Nanobody substitutions against a Glu/Leu/Phe/Val dehydrogenase dimerization domain

A lone serine among the leucines of a helix marked the site on this target, an actinomycete protein containing a Glu/Leu/Phe/Val dehydrogenase dimerization domain. All structures and binding effects described here were computed, and none was measured experimentally.

Target sequence: MTDSIFTPMASAGLTTLKLQYDWRTDEHRLFAAKEWEPGQDFSQYNKSFYNENVLTPDAVYLNSRQVRQLFADHGLTDYLERIMELLRQGRHFGIEAYFHAEKDIRFMCHQHSRKLGVMNKRHAIMAGGIRRHPRHEAEIDVVVDGLNLGRAMSFKNIAADLDFGGCKTTVQMDELDLNDLEALGFLSFALDRCRTMTGPDMNFPT

Starting nanobody: QVQLQESGGGLVQAGGSLRLSCAASGNIQNIYLMGWYRQAPGKEREFVAAINRVGIILYADSVKGRFTISRDNAKNTVYLQMNSLKPEDTAVYYCASILYLYWGQGTQVTVSS

Predicted complex (target, then binder):
Amino acid sequence: MTDSIFTPMASAGLTTLKLQYDWRTDEHRLFAAKEWEPGQDFSQYNKSFYNENVLTPDAVYLNSRQVRQLFADHGLTDYLERIMELLRQGRHFGIEAYFHAEKDIRFMCHQHSRKLGVMNKRHAIMAGGIRRHPRHEAEIDVVVDGLNLGRAMSFKNIAADLDFGGCKTTVQMDELDLNDLEALGFLSFALDRCRTMTGPDMNFPT
Amino acid sequence: QVQLQESGGGLVQAGGSLRLSCAASGNIQNIYLMGWYRQAPGKEREFVAAINRVGIILYADSVKGRFTISRDNAKNTVYLQMNSLKPEDTAVYYCASILYLYWGQGTQVTVSS
Repeated sequence: MTDSIFTPMASAGLTTLKLQYDWRTDEHRLFAAKEWEPGQDFSQYNKSFYNENVLTPDAVYLNSRQVRQLFADHGLTDYLERIMELLRQGRHFGIEAYFHAEKDIRFMCHQHSRKLGVMNKRHAIMAGGIRRHPRHEAEIDVVVDGLNLGRAMSFKNIAADLDFGGCKTTVQMDELDLNDLEALGFLSFALDRCRTMTGPDMNFPT
Repeated sequence: QVQLQESGGGLVQAGGSLRLSCAASGNIQNIYLMGWYRQAPGKEREFVAAINRVGIILYADSVKGRFTISRDNAKNTVYLQMNSLKPEDTAVYYCASILYLYWGQGTQVTVSS
């Protein structure tokens, strides 16, 4: 019913969307991908045994032009541009989104700033919390909330003398069932991919 | 990165008690929600109990009143006190960091009739 970045992702079988803004050049960079096959089993994901086990060697990638065309094909050009303008106005680094299509789990990491120069890919480069939003909430309100809180985390980290960028993760999904190992595994995988250090304000399951 | 080590499993008669322990080591700053799952032969792994860093506790209905979960943050250790054990409690018990899905290797609990 409402506009969503996950609509074109679902239609194209995409798992990943990254919307980025570079304030130095005033340019956006858009990226989408199919990084795992339908039916990927997240219930056995274990961060200790490497998150790369879920990624397909046959990944498909879309560049900025292809992403814009995909959104245009769904009548979502203005919605995409609205989100990208929010990134520009707040000088946010971007939004990193992951989609679990079968469970309709809509994961967005709103990234205001990132620690630079970290060569070890296993090291966190941002710190911030994770928040669940109900499915009926308009996605644009979730995005605005996440971006604002991500920026607030940048300032909190600076004030606390923490050498991390600021972010906030939002997930639109049903209330988490602790017996749903597929959902738990997916969330763990996505958090690991975003390279965030989750603070004490994590609000799962409720 | 995070290692979870269970202990305290074993063989016990129905009506008896066992206390499971789970020690966490490594990069423990990402361990917020800790808990226990169990898996009996031929069955799916099921939730037993969880406790977060601030002491909020959840139990599966099948163990309420018989099992007690607790946490010692100074030792990074979670405990499961299992009382009034039944043959139906026989399973491999796994310690977990639930949100990040670190799993221990499991400890066998066998309750004889």

Numbering runs sequentially along each chain rather than following an antibody scheme. The nanobody's CDR3 lay across the target helix bearing that serine, Ser188, while framework residues met the target's Leu178, Asn179 and Leu181. Each mutant was compared with the parent sequence, meaning the best design up to that point.

Mutant 1. I57T changed a CDR2 residue with no steady target contact, and L101G removed a CDR3 side chain that rested on the target's Leu184, Gly185 and Ser188. The mutant ranked far worse and could not be docked with confidence. Glycine probably left the helix uncovered and loosened the loop, although neither substitution was tested alone.

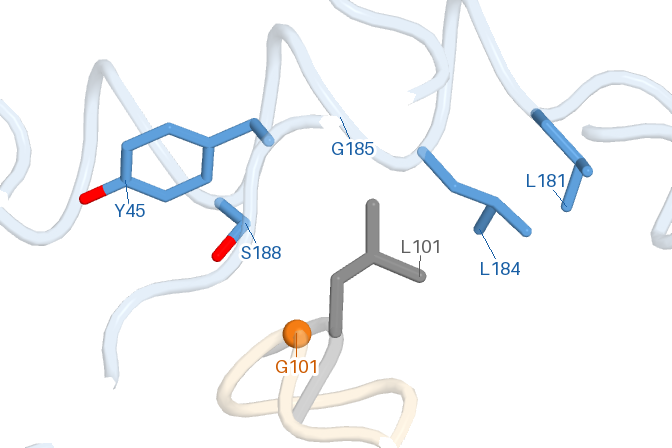
L101G overlaid on the parent pose near target Leu184, Gly185 and Ser188, with the old side chain gray, the new one orange and target residues blue. Throughout, dashed lines are the polar contacts of just the one model drawn; the text goes by what most predictions agree on, which may be fewer bonds.

Mutant 2. I98V shortened a CDR3 contact with target Leu184. Y100D replaced a tyrosine that lay against target Leu191 and Thr198, hydrogen-bonded to Thr198 and bonded through its backbone to Ser188. Predicted binding was greatly reduced, and no reliable pose emerged. Placing a charge beside Leu191 was plausibly costly, but the smaller valine may also have contributed.

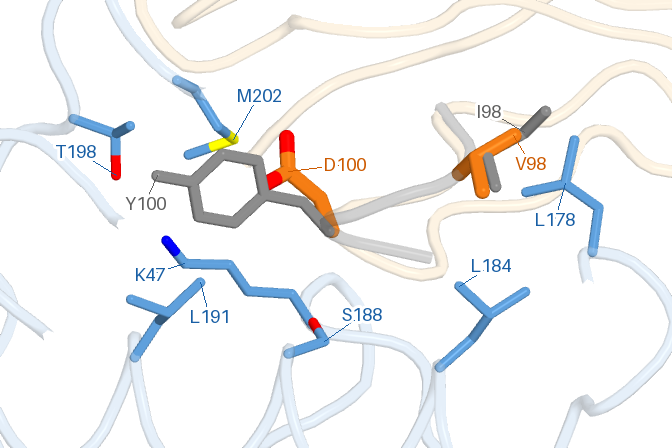
Y100D and I98V overlaid on the parent pose near target Leu184, Ser188, Leu191 and Thr198.

Mutant 3. L101V altered the leucine on the target helix, and Y102H replaced the CDR3 ring lying against target Lys47 and Ser48. By the model, this pair was much less likely to bind, and its placement was uncertain. Valine has less reach and histidine is smaller and more polar, so either could have weakened the fit.

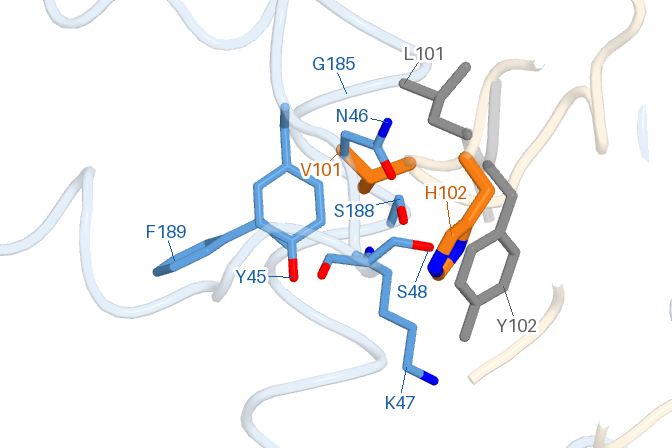
L101V and Y102H overlaid on the parent pose near target Lys47, Ser48, Gly185 and Ser188.

Mutant 4. Q29V changed a CDR1 glutamine that grazed target Met197, while L101M put a flexible, unbranched chain at the helix contact. The result ranked far worse, again without a dependable pose. Hydrophobicity alone may not have sufficed at position 101, though Q29V could not be excluded as the cause.

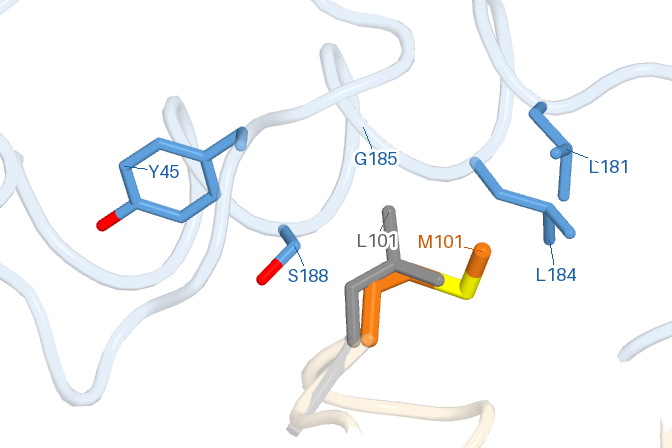
L101M overlaid on the parent pose near target Leu181, Leu184, Gly185 and Ser188.

Mutant 5. L58A trimmed a CDR2 leucine that only brushed target Leu178. This was predicted to boost binding greatly, and the mutant became the parent sequence. Ala58 made no steady contact. Elsewhere, binder Tyr32 reached target Met202 and binder Phe47 packed against target Asn179. Binder Arg45 moved from target Leu181 to Ser43, and binder Trp103 lost target Asn46. Removing bulk may have let the nanobody settle differently, but the contacts did not clearly explain so large a gain.

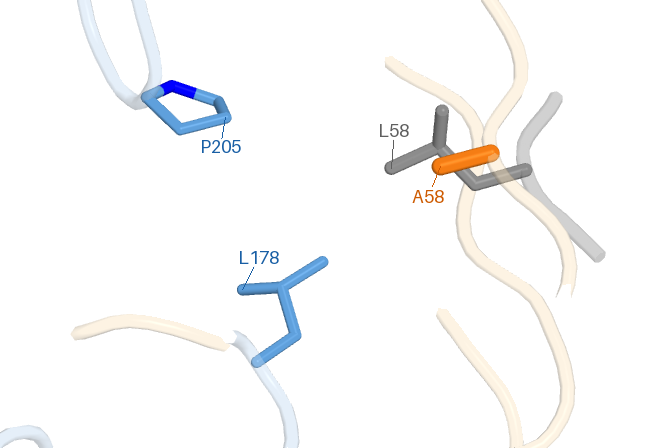
L58A beside target Leu178 and Pro205.

Mutant 6. Q29F enlarged the CDR1 residue now resting on target Met197, and L99I reshaped a CDR3 side chain touching target Met202 and Phe204. Together they were predicted to diminish binding sharply. The pose shifted, with Phe29 on target Met197 and Thr198 and Ile99 on target Pro200. Binder Tyr32 traded target Met202 for Gly199, and binder Tyr100 lost its hydrogen bond to target Thr198. Isoleucine's branch near the backbone may have displaced the loop.

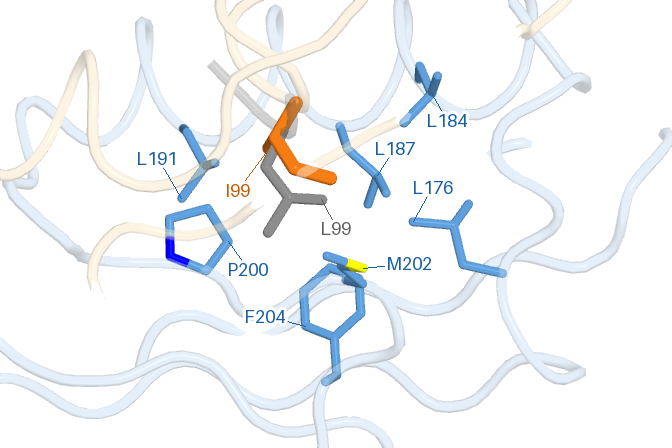
L99I among target Leu191, Pro200, Met202 and Phe204.

Mutant 7. Q29F alone replaced the glutamine on target Met197. Predicted binding was essentially unchanged, so the parent was retained. Phe29 kept that contact, while binder Leu101 stopped packing against target Ser188. This pointed to L99I, alone or in combination, as the liability in mutant 6.

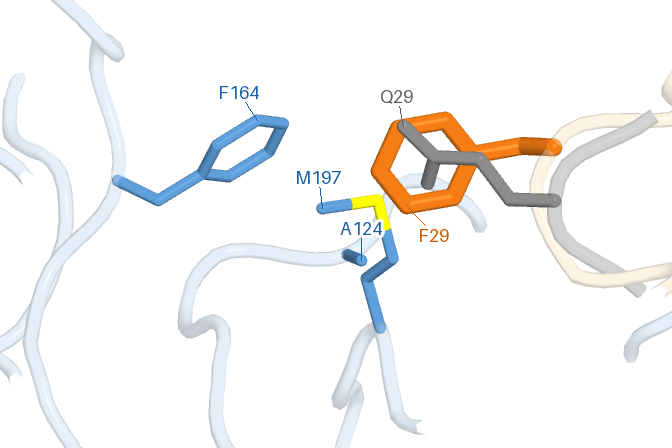
Q29F near target Ala124, Phe164 and Met197, with the parent nanobody overlaid on the new pose.

Mutant 8. Y32N removed a CDR1 ring from target Pro200 and Met202, and A58E put an acid at a CDR2 position with no steady contact. The mutant ranked better, and both substitutions were carried forward. Asn32 had no lasting contact, and Glu58 merely skimmed target Leu178. Binder Asn30 now met target Met197 and hydrogen-bonded to the Thr198 backbone. Binder Tyr100 gained a bond to target Thr196, although its backbone bond to target Ser188 and the packing of binder Leu101 there were lost. A smaller residue 32 may have let CDR1 approach the target loop, but the credit could not be divided.

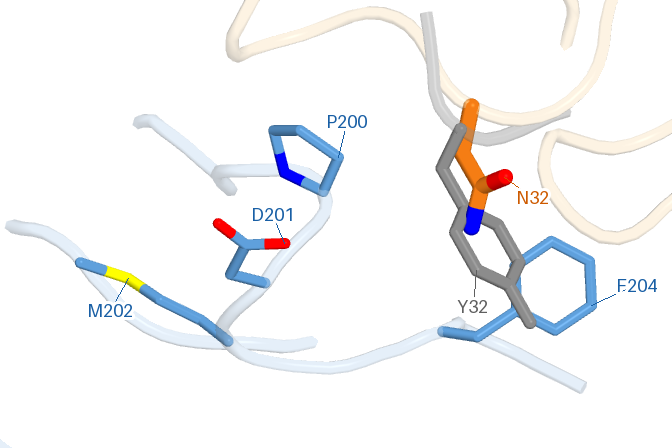
Y32N near target Pro200, Asp201, Met202 and Phe204.

Mutant 9. N30G removed the CDR1 side chain at those new contacts with target Met197 and Thr198. It ranked level with the parent and was not kept. Gly30 touched both only faintly, and binder Leu99 lost target Leu191. The asparagine's hydrogen bond was apparently dispensable, perhaps because water could satisfy the same groups.

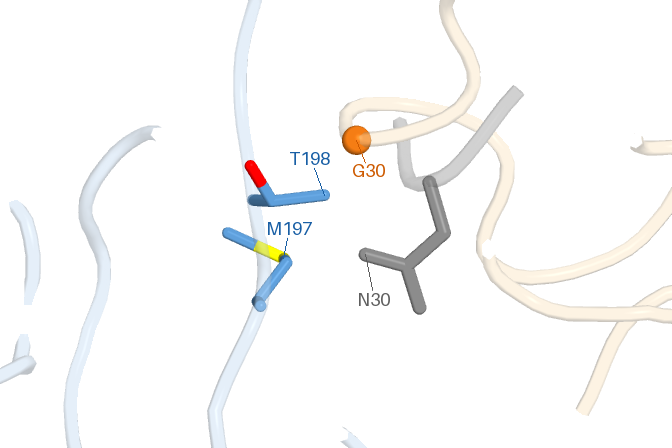
N30G beside target Met197 and Thr198.

Mutant 10. L33F enlarged a CDR1 residue in glancing contact with target Leu178. The model found it about as likely to bind, and the parent stood. Phe33 reached target Pro205 and binder Glu58 packed on target Leu178, while binder Phe47 lost its packing on target Asn179. These peripheral gains and losses may have cancelled.

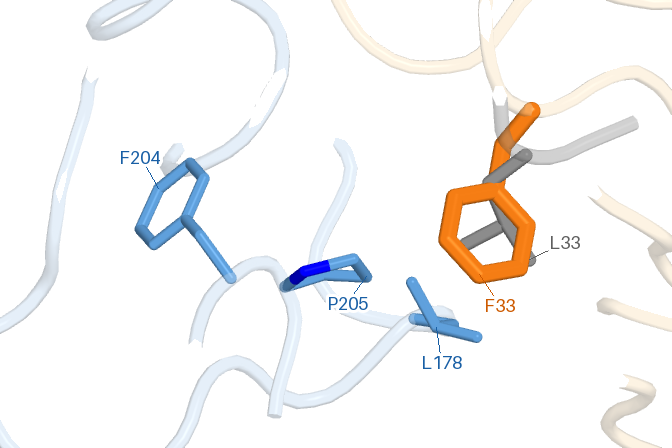
L33F near target Leu178, Phe204 and Pro205.

Mutant 11. Q29S shortened the glutamine lying on target Met197. Predicted binding held steady, and the substitution was dropped. Ser29 only grazed target Met197 and Thr198. With both serine and phenylalanine tolerated, this position seemed to contribute little.

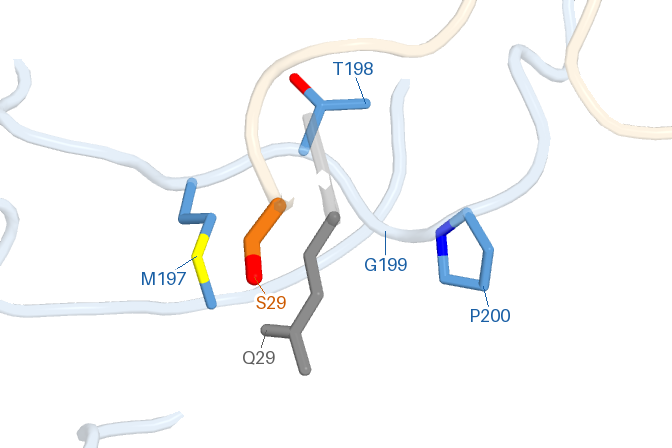
Q29S beside target Met197, Thr198, Gly199 and Pro200.

Mutant 12. L33M exchanged the leucine at the edge of target Leu178 for a more flexible chain. The ranking scarcely moved, leaving the parent in place. Met33 made no steady contact, which, like mutant 10, suggested a permissive position on the rim.

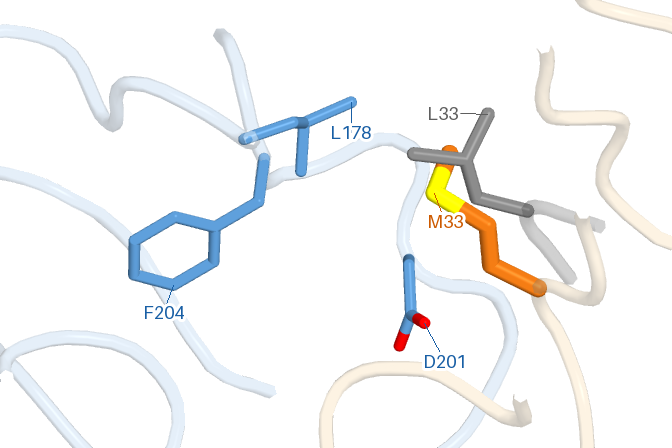
L33M near target Leu178, Asp201 and Phe204.

Mutant 13. Y102P replaced the CDR3 tyrosine against target Lys47 and Ser48. Predicted binding was reduced. Pro102 kept Lys47 but not Ser48. Binder Asn30 lost target Met197 and Thr198, and binder Tyr37 stopped packing on target Leu178, although binder Leu99 gained target Leu184. Lost ring surface was a likely cause, possibly compounded by proline's backbone constraint.

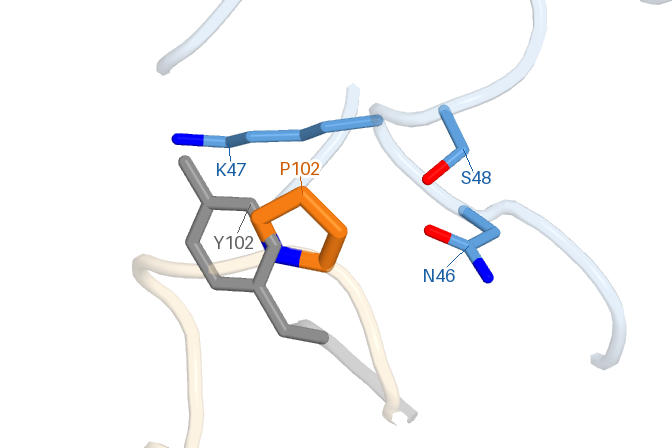
Y102P beside target Asn46, Lys47 and Ser48.

Mutant 14. Y102L offered an aliphatic side chain in place of the same ring on target Lys47 and Ser48. It ranked worse than the parent. Leu102 also reached only Lys47, and binder Asn30 again lost its contacts. Binder Tyr100 exchanged its bond to target Thr196 for a backbone bond to Ser188. Since leucine lacks proline's constraint, the common problem was probably the loss of a broad ring spanning both target residues.

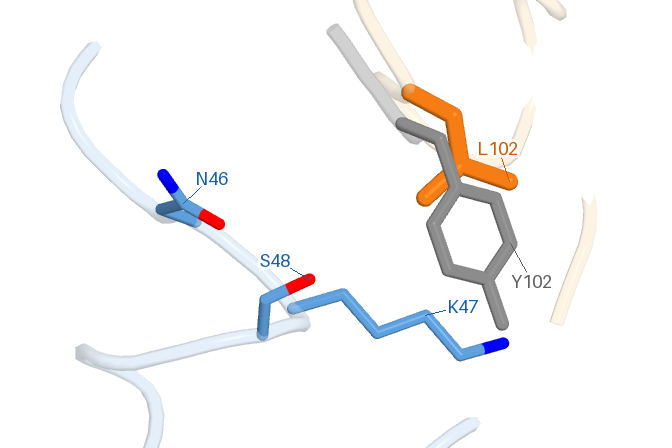
Y102L beside target Asn46, Lys47 and Ser48.

Mutant 15. L101W enlarged the leucine that packed on target Leu184 and, in this parent, hydrogen-bonded through its backbone to target Ser188 and the Lys47 backbone. The model judged the mutant less likely to bind. Trp101 covered target Tyr45, Leu181, Leu184, Gly185 and Ser188 and bonded to the Tyr45 backbone, but the leucine's backbone bonds disappeared. Binder Tyr100 gained a bond to the target Thr198 backbone as binder Asn30 lost one, and binder Leu99 left target Leu191. The bulky indole probably pushed CDR3 out of register despite its wider contact.

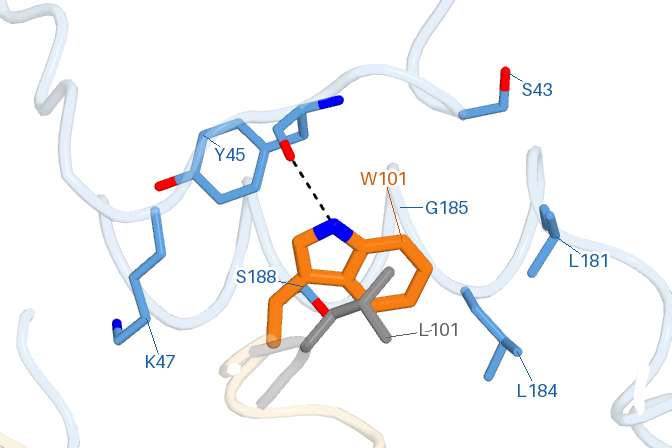
L101W among target Tyr45, Lys47, Leu181, Leu184, Gly185 and Ser188.

Mutant 8 was the best design overall, differing from the start by Y32N and L58E. It ranked far better than the starting nanobody, although its modelled interface was only moderately confident.

Final nanobody: QVQLQESGGGLVQAGGSLRLSCAASGNIQNINLMGWYRQAPGKEREFVAAINRVGIIEYADSVKGRFTISRDNAKNTVYLQMNSLKPEDTAVYYCASILYLYWGQGTQVTVSS

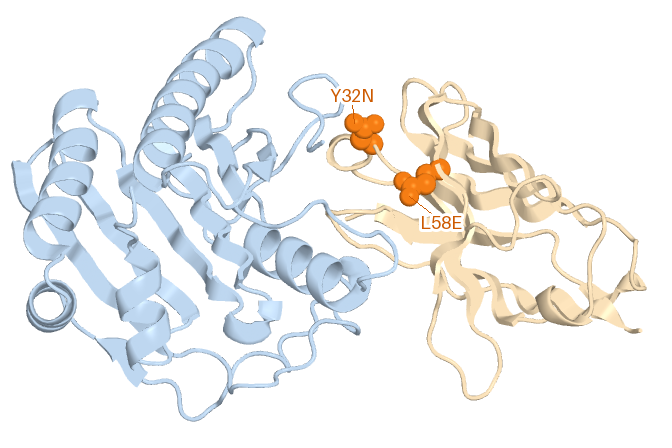
The final complex, with the target pale blue, the binder pale orange and side chains that differ from the start shown as orange spheres.

The predictions favored an interface carried by a closely fitted, largely hydrophobic CDR3. Binder Ile98 covered target Leu184, and binder Leu99 met target Ile130, Leu187 and Leu191. Binder Tyr100 supplied a ring for target Leu191 and Met197 and a hydrogen bond to Thr196. Leucine suited position 101, with its backbone bonded to target Lys47 and Ser188, and tyrosine suited 102, spanning target Lys47 and Ser48. Framework Tyr37, Arg45, Phe47 and Trp103 covered the target's Leu178 to Leu181 patch but were never varied.

At the rim, the predictions favored alanine over leucine at binder position 58, and then glutamate there together with asparagine at 32. Positions 29, 30 and 33 tolerated change without benefit. The substitutions most clearly to avoid were tryptophan at 101 and proline or leucine at 102, followed by isoleucine at 99. Glycine, valine or methionine at 101, valine at 98, aspartate at 100 and histidine at 102 were also suspect, though each was tested only in a pair.